# Fitting an antibody to a mixed hydrophobic and charged site on DUF1905

This site on a bacterial DUF1905 domain-containing protein mixes two kinds of chemistry. Hydrophobic and aromatic side chains lie near a glutamate and a polar, lysine-bearing loop, so an antibody Fv has to cover the greasy surface without leaving polar groups buried and unpaired. The structures here are computed rather than measured, and every verdict on binding is a prediction drawn from a modelled interface.

Target: VLKMPQVVCSVGEIFPGMHCLWVPDETVNSFGKQKRVIATAAKLQWHCAFNKSKTHGYYIYLNKEKFKELNLKNGSKIKIDFKADTTDLQ

Starting Fv: VH: EVQLQQSGAELVRPGALVKLSCKASGFTISSFGMHWVKQRPEQGLEWIGWIYPEKGKIIYDPRFRGKASITADTSSNTAYLQLSSLTSEDAAVYYCATGSWHDRLVGAYWGQGTTLTVSA VL: DIQMTQSPSSLFASLGGKVTITCKASQDIDDDVAWFQHKPGKGPRLLIHYADNLLPGIPSRFSGSGSGRDYSFSISNLEPEDIATYYCLQDKDLVTFGGGTKLEIK

Predicted structure:
């Protein structure tokens, strides 16, 4: 099994009530122009996209169901595995 | 649940002063700030300014300096827009809108709008 | 101060079709552009920010693109609920809205 370390992301709130995971710049840059990714944490896997913030680099949105299921709070840290999402857009 | 509840419609005379309010629930305005936006009939949206209480910061569009005064009461989680020396050009719908935690973006949540009518 | 020139000012389109709205900034704004939908009697709804970041819950048939001074917003597979006025906004230096585009569906 390839051993790219999982990425540590911290939980934030980009708009009131809209949670996100802050993604390190080097992780996003390793995908080049590919912004759509598949995130994996614990047994959850989902499609998302890297979004840019003016002040904190990059993030992905985290919906309420995943926030609850992953038992997160603002400021929590979590390990995420990212891979490119080459599927067609819905 | 995030909500922005604005005060009711106002009918005022030219030359008067009015103070509009925007009460936030589901978040603290200190941490996200508040924008004010004006819309006149058949005209687009005009940004008035932004207040960010946590940093003591208030910024106005130059066109509204001397016309608008933005304040906040963090204990009641309410932002205010005061308009002075009212004329027919001030008749409009006024919106409040949240900001973003880390970016100064006009946010995802807006109040329902307050209609201001200026009539002799 | 940064001007945002939005075009066209109005559009007529067919259900199921695609429309594209543009905004040109008077100077480089480094993707600091957002797109809003505004319907009568409601506050504006943020659809896209930072040029192409789609907000959660916004259908993927909405999209944004562009760079520098030139930005575009598109709606594909038009639906009746898309009847609205759409605005761009820059927030690189203060905040300026485009003039708006009224979308009507025939």
């Amino acid at each position: 099994v390839l051993k790219m370390p999982q990425v540590v992301c911290s939980v934030g709130e980009i708009f009131p009530g809209m949670h996100c995971l802050w993604v390190p710049d080097e992780t996003v840059n390793s995908f080049g122009k590919q912004k759509r990714v598949i995130a994996t944490a614990a047994k959850l896997q989902w499609h998302c996209a890297f979004n840019k913030s003016k002040t904190h680099g990059y993030y992905i949105y985290l919906n309420k169901e995943k926030f609850k299921e992953l038992n997160l709070k603002n400021g929590s840290k979590i390990k995420i595995d990212f891979k490119a999402d080459t599927t067609d857009l819905q | 649940e995030v909500q922005l509840q604005q005060s009711g419609a106002e009918l005022v005379r030219p030359g008067a002063l009015v103070k509009l309010s925007c009460k936030a629930s589901g978040f603290t305005i200190s941490s996200f700030g508040m924008h004010w936006v004006k819309q006149r009939p058949e005209q687009g949206l005009e940004w008035i300014g932004w207040i960010y209480p946590e940093k003591g910061k208030i910024i106005y569009d130059p066109r509204f300096r001397g016309k608008a005064s933005i304040t906040a009461d963090t204990s009641s989680n309410t932002a205010y827009l005061q308009l002075s020396s009212l004329t027919s050009e001030d008749a409009a719908v006024y919106y409040c809108a949240t900001g973003s935690w880390h970016d100064r973006l006009v946010g995802a949540y807006w109040g329902q709008g307050t209609t201001l009518t200026v009539s002799a | 101060d940064i001007q945002m020139t939005q075009s066209p000012s109005s559009l007529f389109a067919s259900l199921g079709g695609k429309v594209t709205i543009t905004c040109k900034a008077s100077q480089d704004i480094d993707d600091d552009v957002a797109w809003f939908q505004h319907k009568p009697g409601k506050g504006p709804r943020l659809l896209i920010h930072y040029a192409d970041n789609l907000l959660p819950g916004i259908p993927s048939r909405f999209s944004g693109s562009g760079s520098g001074r030139d930005y575009s917003f598109s709606i594909s597979n038009l639906e009746p609920e898309d009847i609205a006025t759409y605005y761009c906004l820059q927030d690189k230096d203060l905040v300026t809205f485009g003039g708006g585009t009224k979308l009507e569906i025939k």

Numbering runs sequentially along each chain. Binder residues carry VH or VL, and residues without a prefix belong to the target. At the start, CDR-H3 reaches both the hydrophobic F15, P16 and M18 and the loop around K54, while VL adds contacts with both regions and with Y61. Each design is built on the best so far, the incumbent, and compared with it.

## Design 1

If VH S100T + VH Y109K + VL L54R goes ahead, the incumbent is predicted to be roughly matched as a binder. VH T100 still lies against F15 but drops serine's hydrogen bond to the I14 backbone. VH K109 gives up tyrosine's contacts with P16 and M18, and VL position 54 stays peripheral. The contacts don't explain why these losses cost so little. The starting design remains the incumbent.

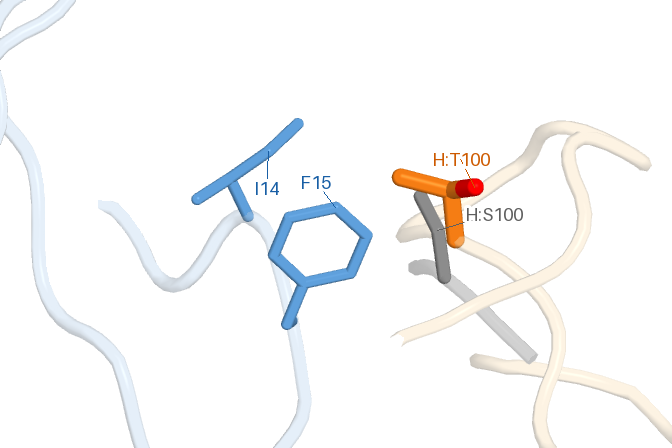
VH S100T beside I14 and F15, with the old side chain gray, the new one orange and target residues blue. Dashes in these pictures mark polar contacts in a single prediction; the text counts only contacts that most of the models share.

## Design 2

The VH L105F + VL L54I variant, modelled in complex with the target, seems no different as a binder. The leucine at VH 105 in CDR-H3 rests on F15, whereas phenylalanine finds no steady partner. VL I54 only grazes N51 and Y61. A new salt bridge between VL D32 and K54 may offset the lost packing. Neither edit is kept.

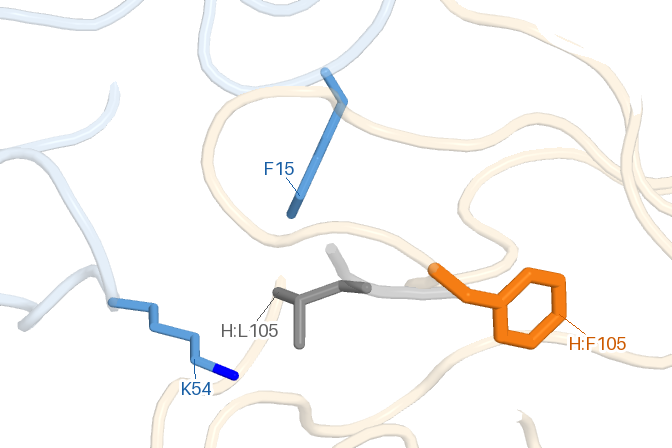
VH L105F with target F15 and K54.

## Design 3

Next to the incumbent, the VH W101R + VH A108G variant is predicted to bind better. Tryptophan at VH 101 merely brushes E13 and I14. Arginine forms a salt bridge with E13, and its backbone hydrogen-bonds to that of I14. Further along CDR-H3, VH G108 loses most of alanine's contact with F15 and M18. Charge pairing looks the likelier source of the gain, although glycine could help the loop settle. Both edits carry forward.

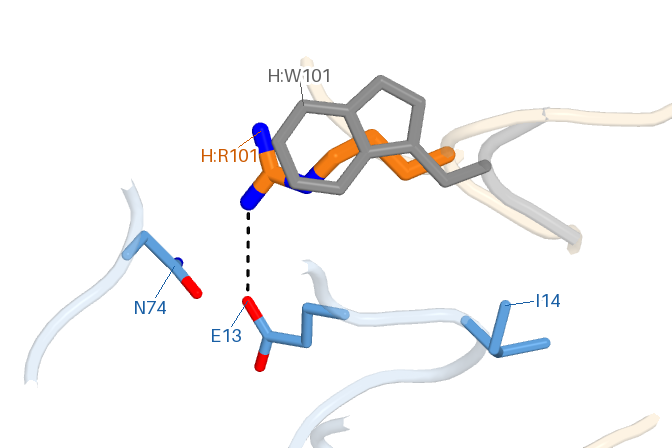
VH W101R with target E13, I14 and N74.

## Design 4

The edits are VH R101Y + VL D91S, and the predicted hold on the target is looser. Tyrosine preserves the backbone bond to I14 but cannot form the salt bridge with E13. In CDR-L3, VL S91 keeps its backbone bond to K54 while removing a negative charge near that lysine. VH H102 also leaves W22. Either lost charge could matter, and the incumbent stays.

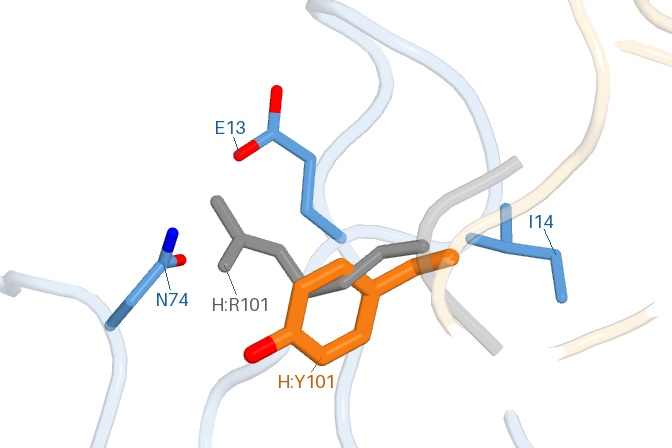
VH R101Y beside target E13, I14 and N74.

## Design 5

Consider VH R101K + VL L54F, which is predicted to leave binding about where it is. Lysine retains the backbone bond to I14 but shows no salt bridge with E13, and VL F54 hardly reaches N51 and Y61. Perhaps a positive charge near E13 is useful even without a close ion pair. The incumbent keeps its arginine.

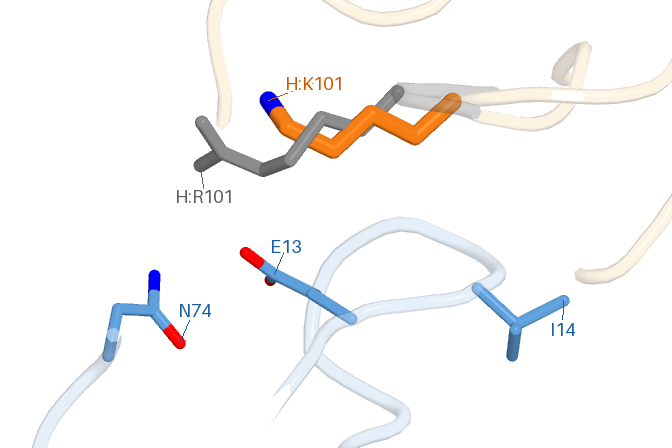
VH R101K near target E13, I14 and N74.

## Design 6

With VH T98N + VH G99E + VH H102Y, the incumbent is expected to be outperformed. In the incumbent, the histidine leans on W22, while tyrosine spreads across E13, I14, W22 and H56. VH N98 gives up threonine's packing against P16, and VH E99 scarcely meets the target. Their CDR-H3 neighbours gain contacts: VH S100 meets I14, VH R101 hydrogen-bonds to the E13 backbone and VH D103 to S53. The larger ring plausibly seats the loop better, though no edit is isolated here. All three carry forward.

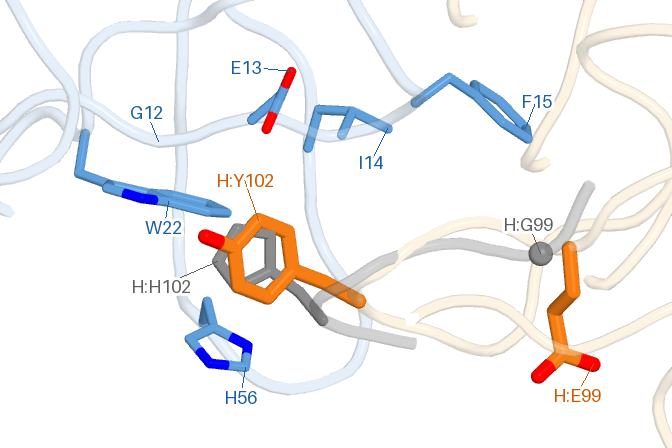
VH H102Y and VH G99E with target E13, I14, F15, W22 and H56.

## Design 7

Modelled on the target, the VH S100H + VL L55I variant appears to be a much weaker binder. Histidine touches I14 and F15 as serine does, but VH L105 leaves F15, and the hydrogen bonds just gained by VH R101 and VH D103 disappear. In CDR-L2, VL I55 loses leucine's close fit against M18. Extra bulk may displace CDR-H3, or the β-branched isoleucine may fit poorly. Both edits are dropped.

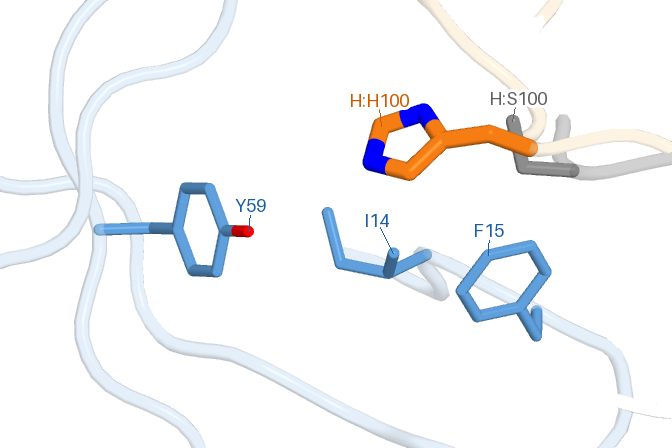
VH S100H with target I14, F15 and Y59.

## Design 8

Compared with the incumbent, VL H49Y + VL Y50Q is predicted to bind far worse. The framework histidine hydrogen-bonds to both Y59 and Y61, whereas tyrosine engages only Y59. Next door, VL Q50 largely abandons K52 and K54. An aromatic face suits the long aliphatic stems of lysines, and glutamine probably cannot replace it, though either edit could drive the loss. The incumbent stands.

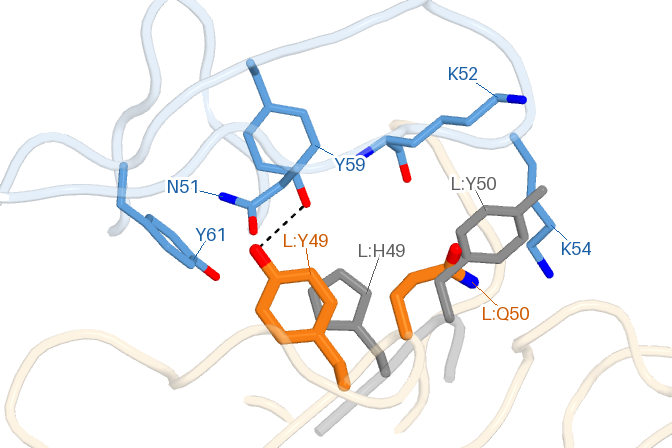
VL H49Y and VL Y50Q among target K52, K54, Y59 and Y61.

## Design 9

The edits are VH E99G + VH Y102H, and the computed hold is far looser. Histidine retains W22 and H56 but lets go of E13 and I14, and the neighbouring gains of design 6 vanish. Since VH N98 remains, that edit alone cannot account for the earlier improvement. The contacts point to tyrosine, as VH 99 is marginal with either side chain, but an indirect role for glutamate remains possible. Neither reversion is kept.

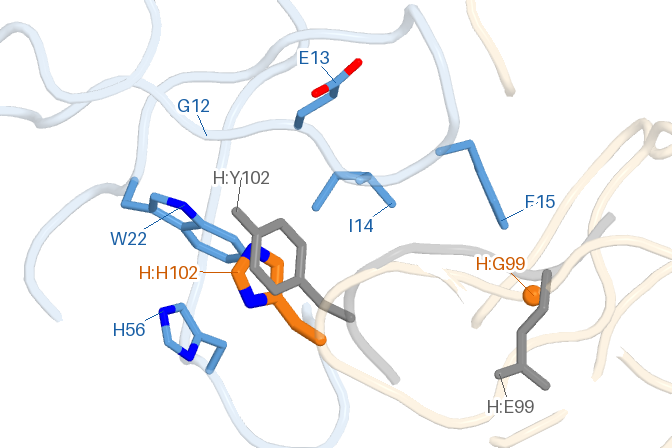
VH Y102H and VH E99G beside target E13, I14, F15, W22 and H56.

## Design 10

Take VH F32V + VH Y102R, which worsens predicted binding. Arginine lies along W22 and H56 and hydrogen-bonds to the latter, but lacks tyrosine's contact with E13 and I14. In CDR-H1, the smaller VH V32 loses F15 and only skims P16. Reduced coverage at VH 102 would fit design 9, although the two edits are not separated. The incumbent is unchanged.

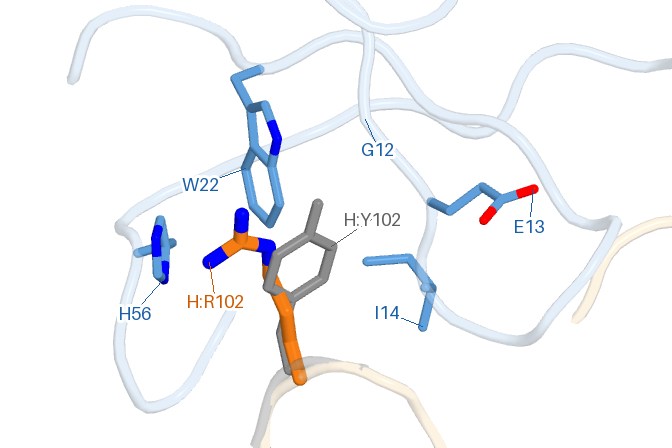
VH Y102R with target E13, I14, W22 and H56.

## Design 11

If VH L105Y + VH G107T is made, the incumbent is predicted to remain the better binder, so it stays. Tyrosine trades leucine's contact with F15 for a glancing approach to K54, and VH T107, like glycine, hardly engages F15. VH D103 loses hydrogen bonds to S53 and K54. Design 2 tolerates the loss of the same F15 contact, so a shift in CDR-H3 seems the likelier cause.

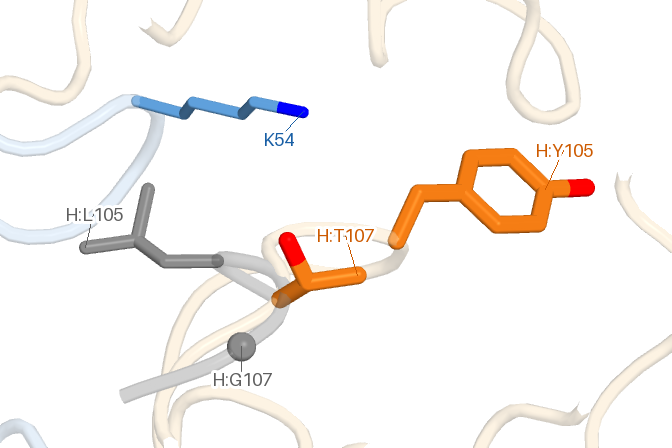
VH L105Y and VH G107T near target K54, with the old binder laid onto the new pose.

## Design 12

The modelled VH R101W + VL P56E variant seems a weaker binder. Tryptophan rests against E13 and keeps the backbone bond to I14, but the salt bridge is gone. In CDR-L2, VL E56 maintains proline's contact with Y61 and adds N63. As in design 4, a neutral aromatic seems a poor substitute for a cation at VH 101, though the glutamate may carry its own cost. Neither edit is retained.

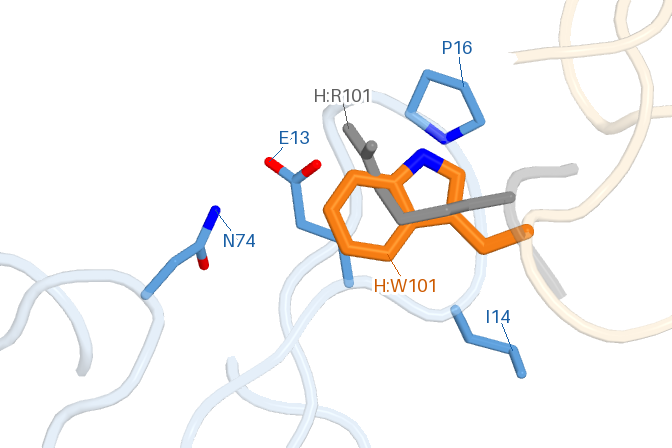
VH R101W with target E13, I14, P16 and N74.

## Design 13

Beside the incumbent, VH Y102M + VH D103E + VH L105F is expected to bind far worse. The aspartate at VH 103 hydrogen-bonds to S53, T55 and the backbone of K54 and T55. Glutamate, one methylene longer, loses the bonds to T55, suggesting that reach matters as well as charge. Methionine covers only W22 and H56, and VH R101 loses its salt bridge, while VH F105 keeps contact with F15. The damage may be shared, and the set is discarded.

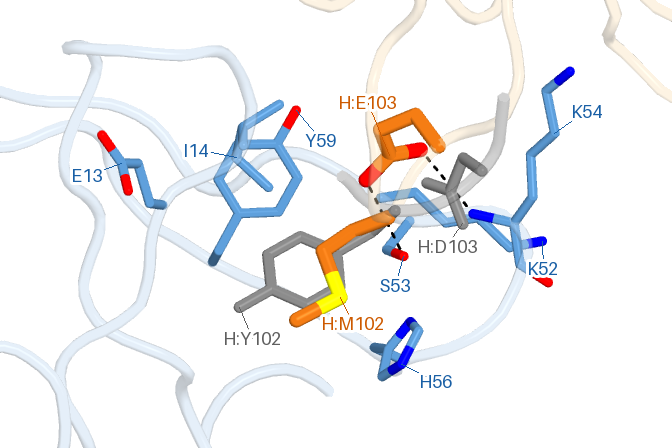
VH D103E and VH Y102M with target E13, I14, S53, K54 and H56.

## Design 14

Here the edits are VH D103S + VH Y109W + VL P56E, and the predicted hold is much looser. Serine still touches K54 but makes none of aspartate's hydrogen bonds, and the salt bridge from VH R101 to E13 breaks too. VH W109 and VL E56 preserve their predecessors' contacts, so suspicion falls mainly on the serine. The incumbent stays.

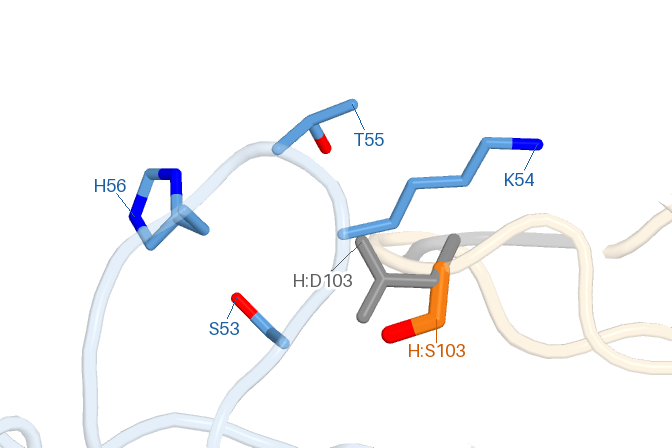
VH D103S beside target S53, K54, T55 and H56.

## Design 15

Consider VH D103W + VL N53F + VL P56L, which is predicted to weaken binding sharply. The complex cannot be modelled reliably, so there are no new contacts to interpret. In the incumbent, VH D103 and VL N53 both hydrogen-bond to the lysine-bearing loop, the latter at the K52 backbone, and VL P56 sits against Y61. Bulky aromatics probably cannot take over those polar roles. None of the edits is kept.

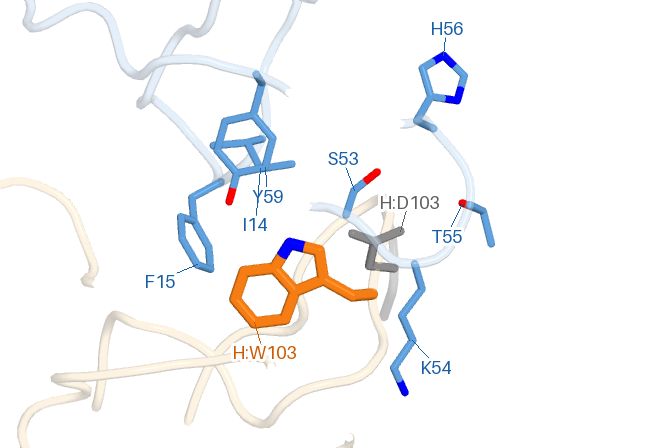
VH D103W with target S53, K54, T55 and H56.

## Design 16

If VH F27A + VH D103N + VH G108S goes ahead, the incumbent is predicted to be by far the better binder, and it is retained. Again the variant's placement is too uncertain for contacts to explain the result. Alanine removes a CDR-H1 ring that covers P16, asparagine keeps aspartate's size without its charge, and serine adds a side chain near F15 and M18. Any of these could contribute.

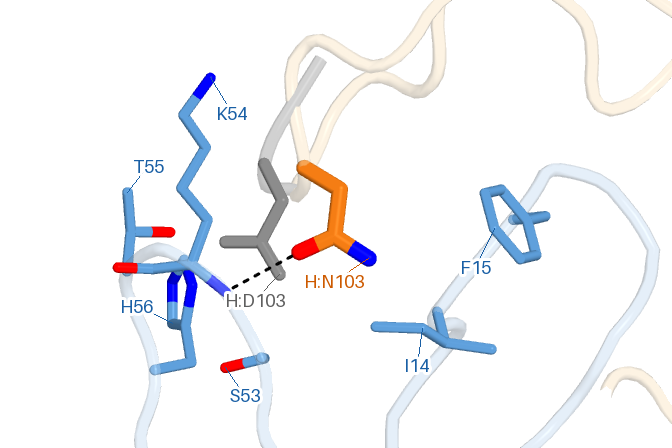
VH D103N near target S53, K54, T55 and H56.

## Design 17

The VH F32I + VL P56T variant, modelled with the target, appears to be a stronger binder. Threonine keeps proline's contact with Y61 and adds M18, while its neighbour VL L55 gains F15. VH I32 gives up most of phenylalanine's contact with F15 and P16, much as valine does in design 10, so that ring looks dispensable. Closer seating of CDR-L2 may explain the gain, but the edits are only seen together. Both carry forward.

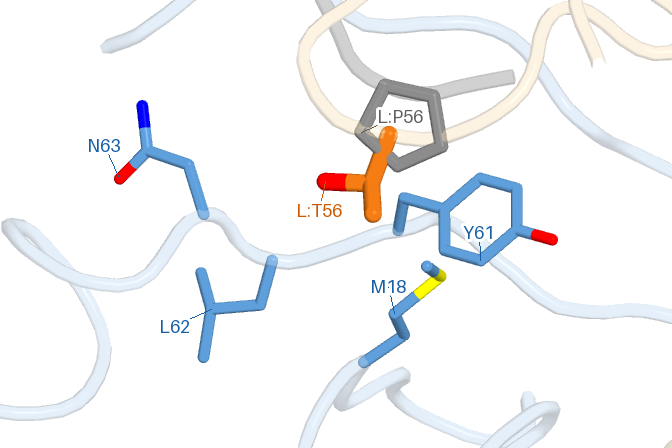
VL P56T with target M18, Y61, L62 and N63.

## What this target wants from a binder

Design 17 is the best overall, with a confidently modelled interface and far better predicted binding than the start. It carries VH F32I + VH T98N + VH G99E + VH W101R + VH H102Y + VH A108G + VL P56T.

Final Fv: VH: EVQLQQSGAELVRPGALVKLSCKASGFTISSIGMHWVKQRPEQGLEWIGWIYPEKGKIIYDPRFRGKASITADTSSNTAYLQLSSLTSEDAAVYYCANESRYDRLVGGYWGQGTTLTVSA VL: DIQMTQSPSSLFASLGGKVTITCKASQDIDDDVAWFQHKPGKGPRLLIHYADNLLTGIPSRFSGSGSGRDYSFSISNLEPEDIATYYCLQDKDLVTFGGGTKLEIK

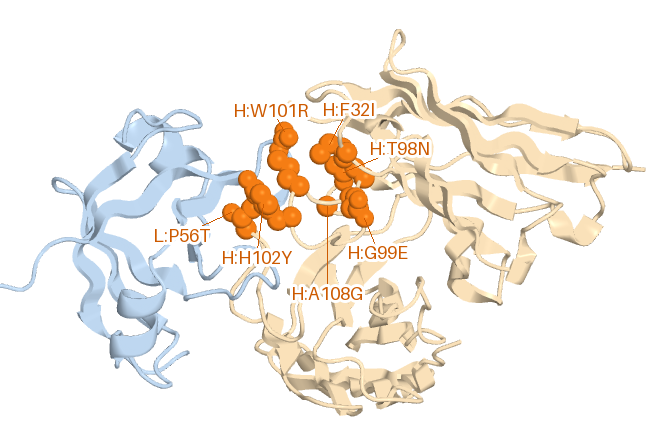
The whole final complex, with the target pale blue, the binder pale orange and side chains that differ from the start as orange spheres.

The predictions favor an interface centred on four consecutive CDR-H3 residues, although each preference is inferred from grouped edits. They are a small serine at VH 100 against I14 and F15, a cation at VH 101 beside E13, a tyrosine at VH 102 spanning E13, I14, W22 and H56, and an aspartate at VH 103 bonding to the loop from S53 to T55. Every design that replaces this aspartate is predicted to bind far worse.

Around that core, the predictions favor keeping VL H49 to bond with Y61, aromatic VL Y50 against the lysines, polar VL N53 at the K52 backbone, and VL L55 with VL T56 over F15, M18 and Y61. VL 54 and VH 32 appear more forgiving. The models argue against neutral aromatics at VH 101, added bulk at VH 100, side chains at VH 102 that leave E13 and I14 uncovered, and trading hydrogen bonds to the polar loop for hydrophobic bulk.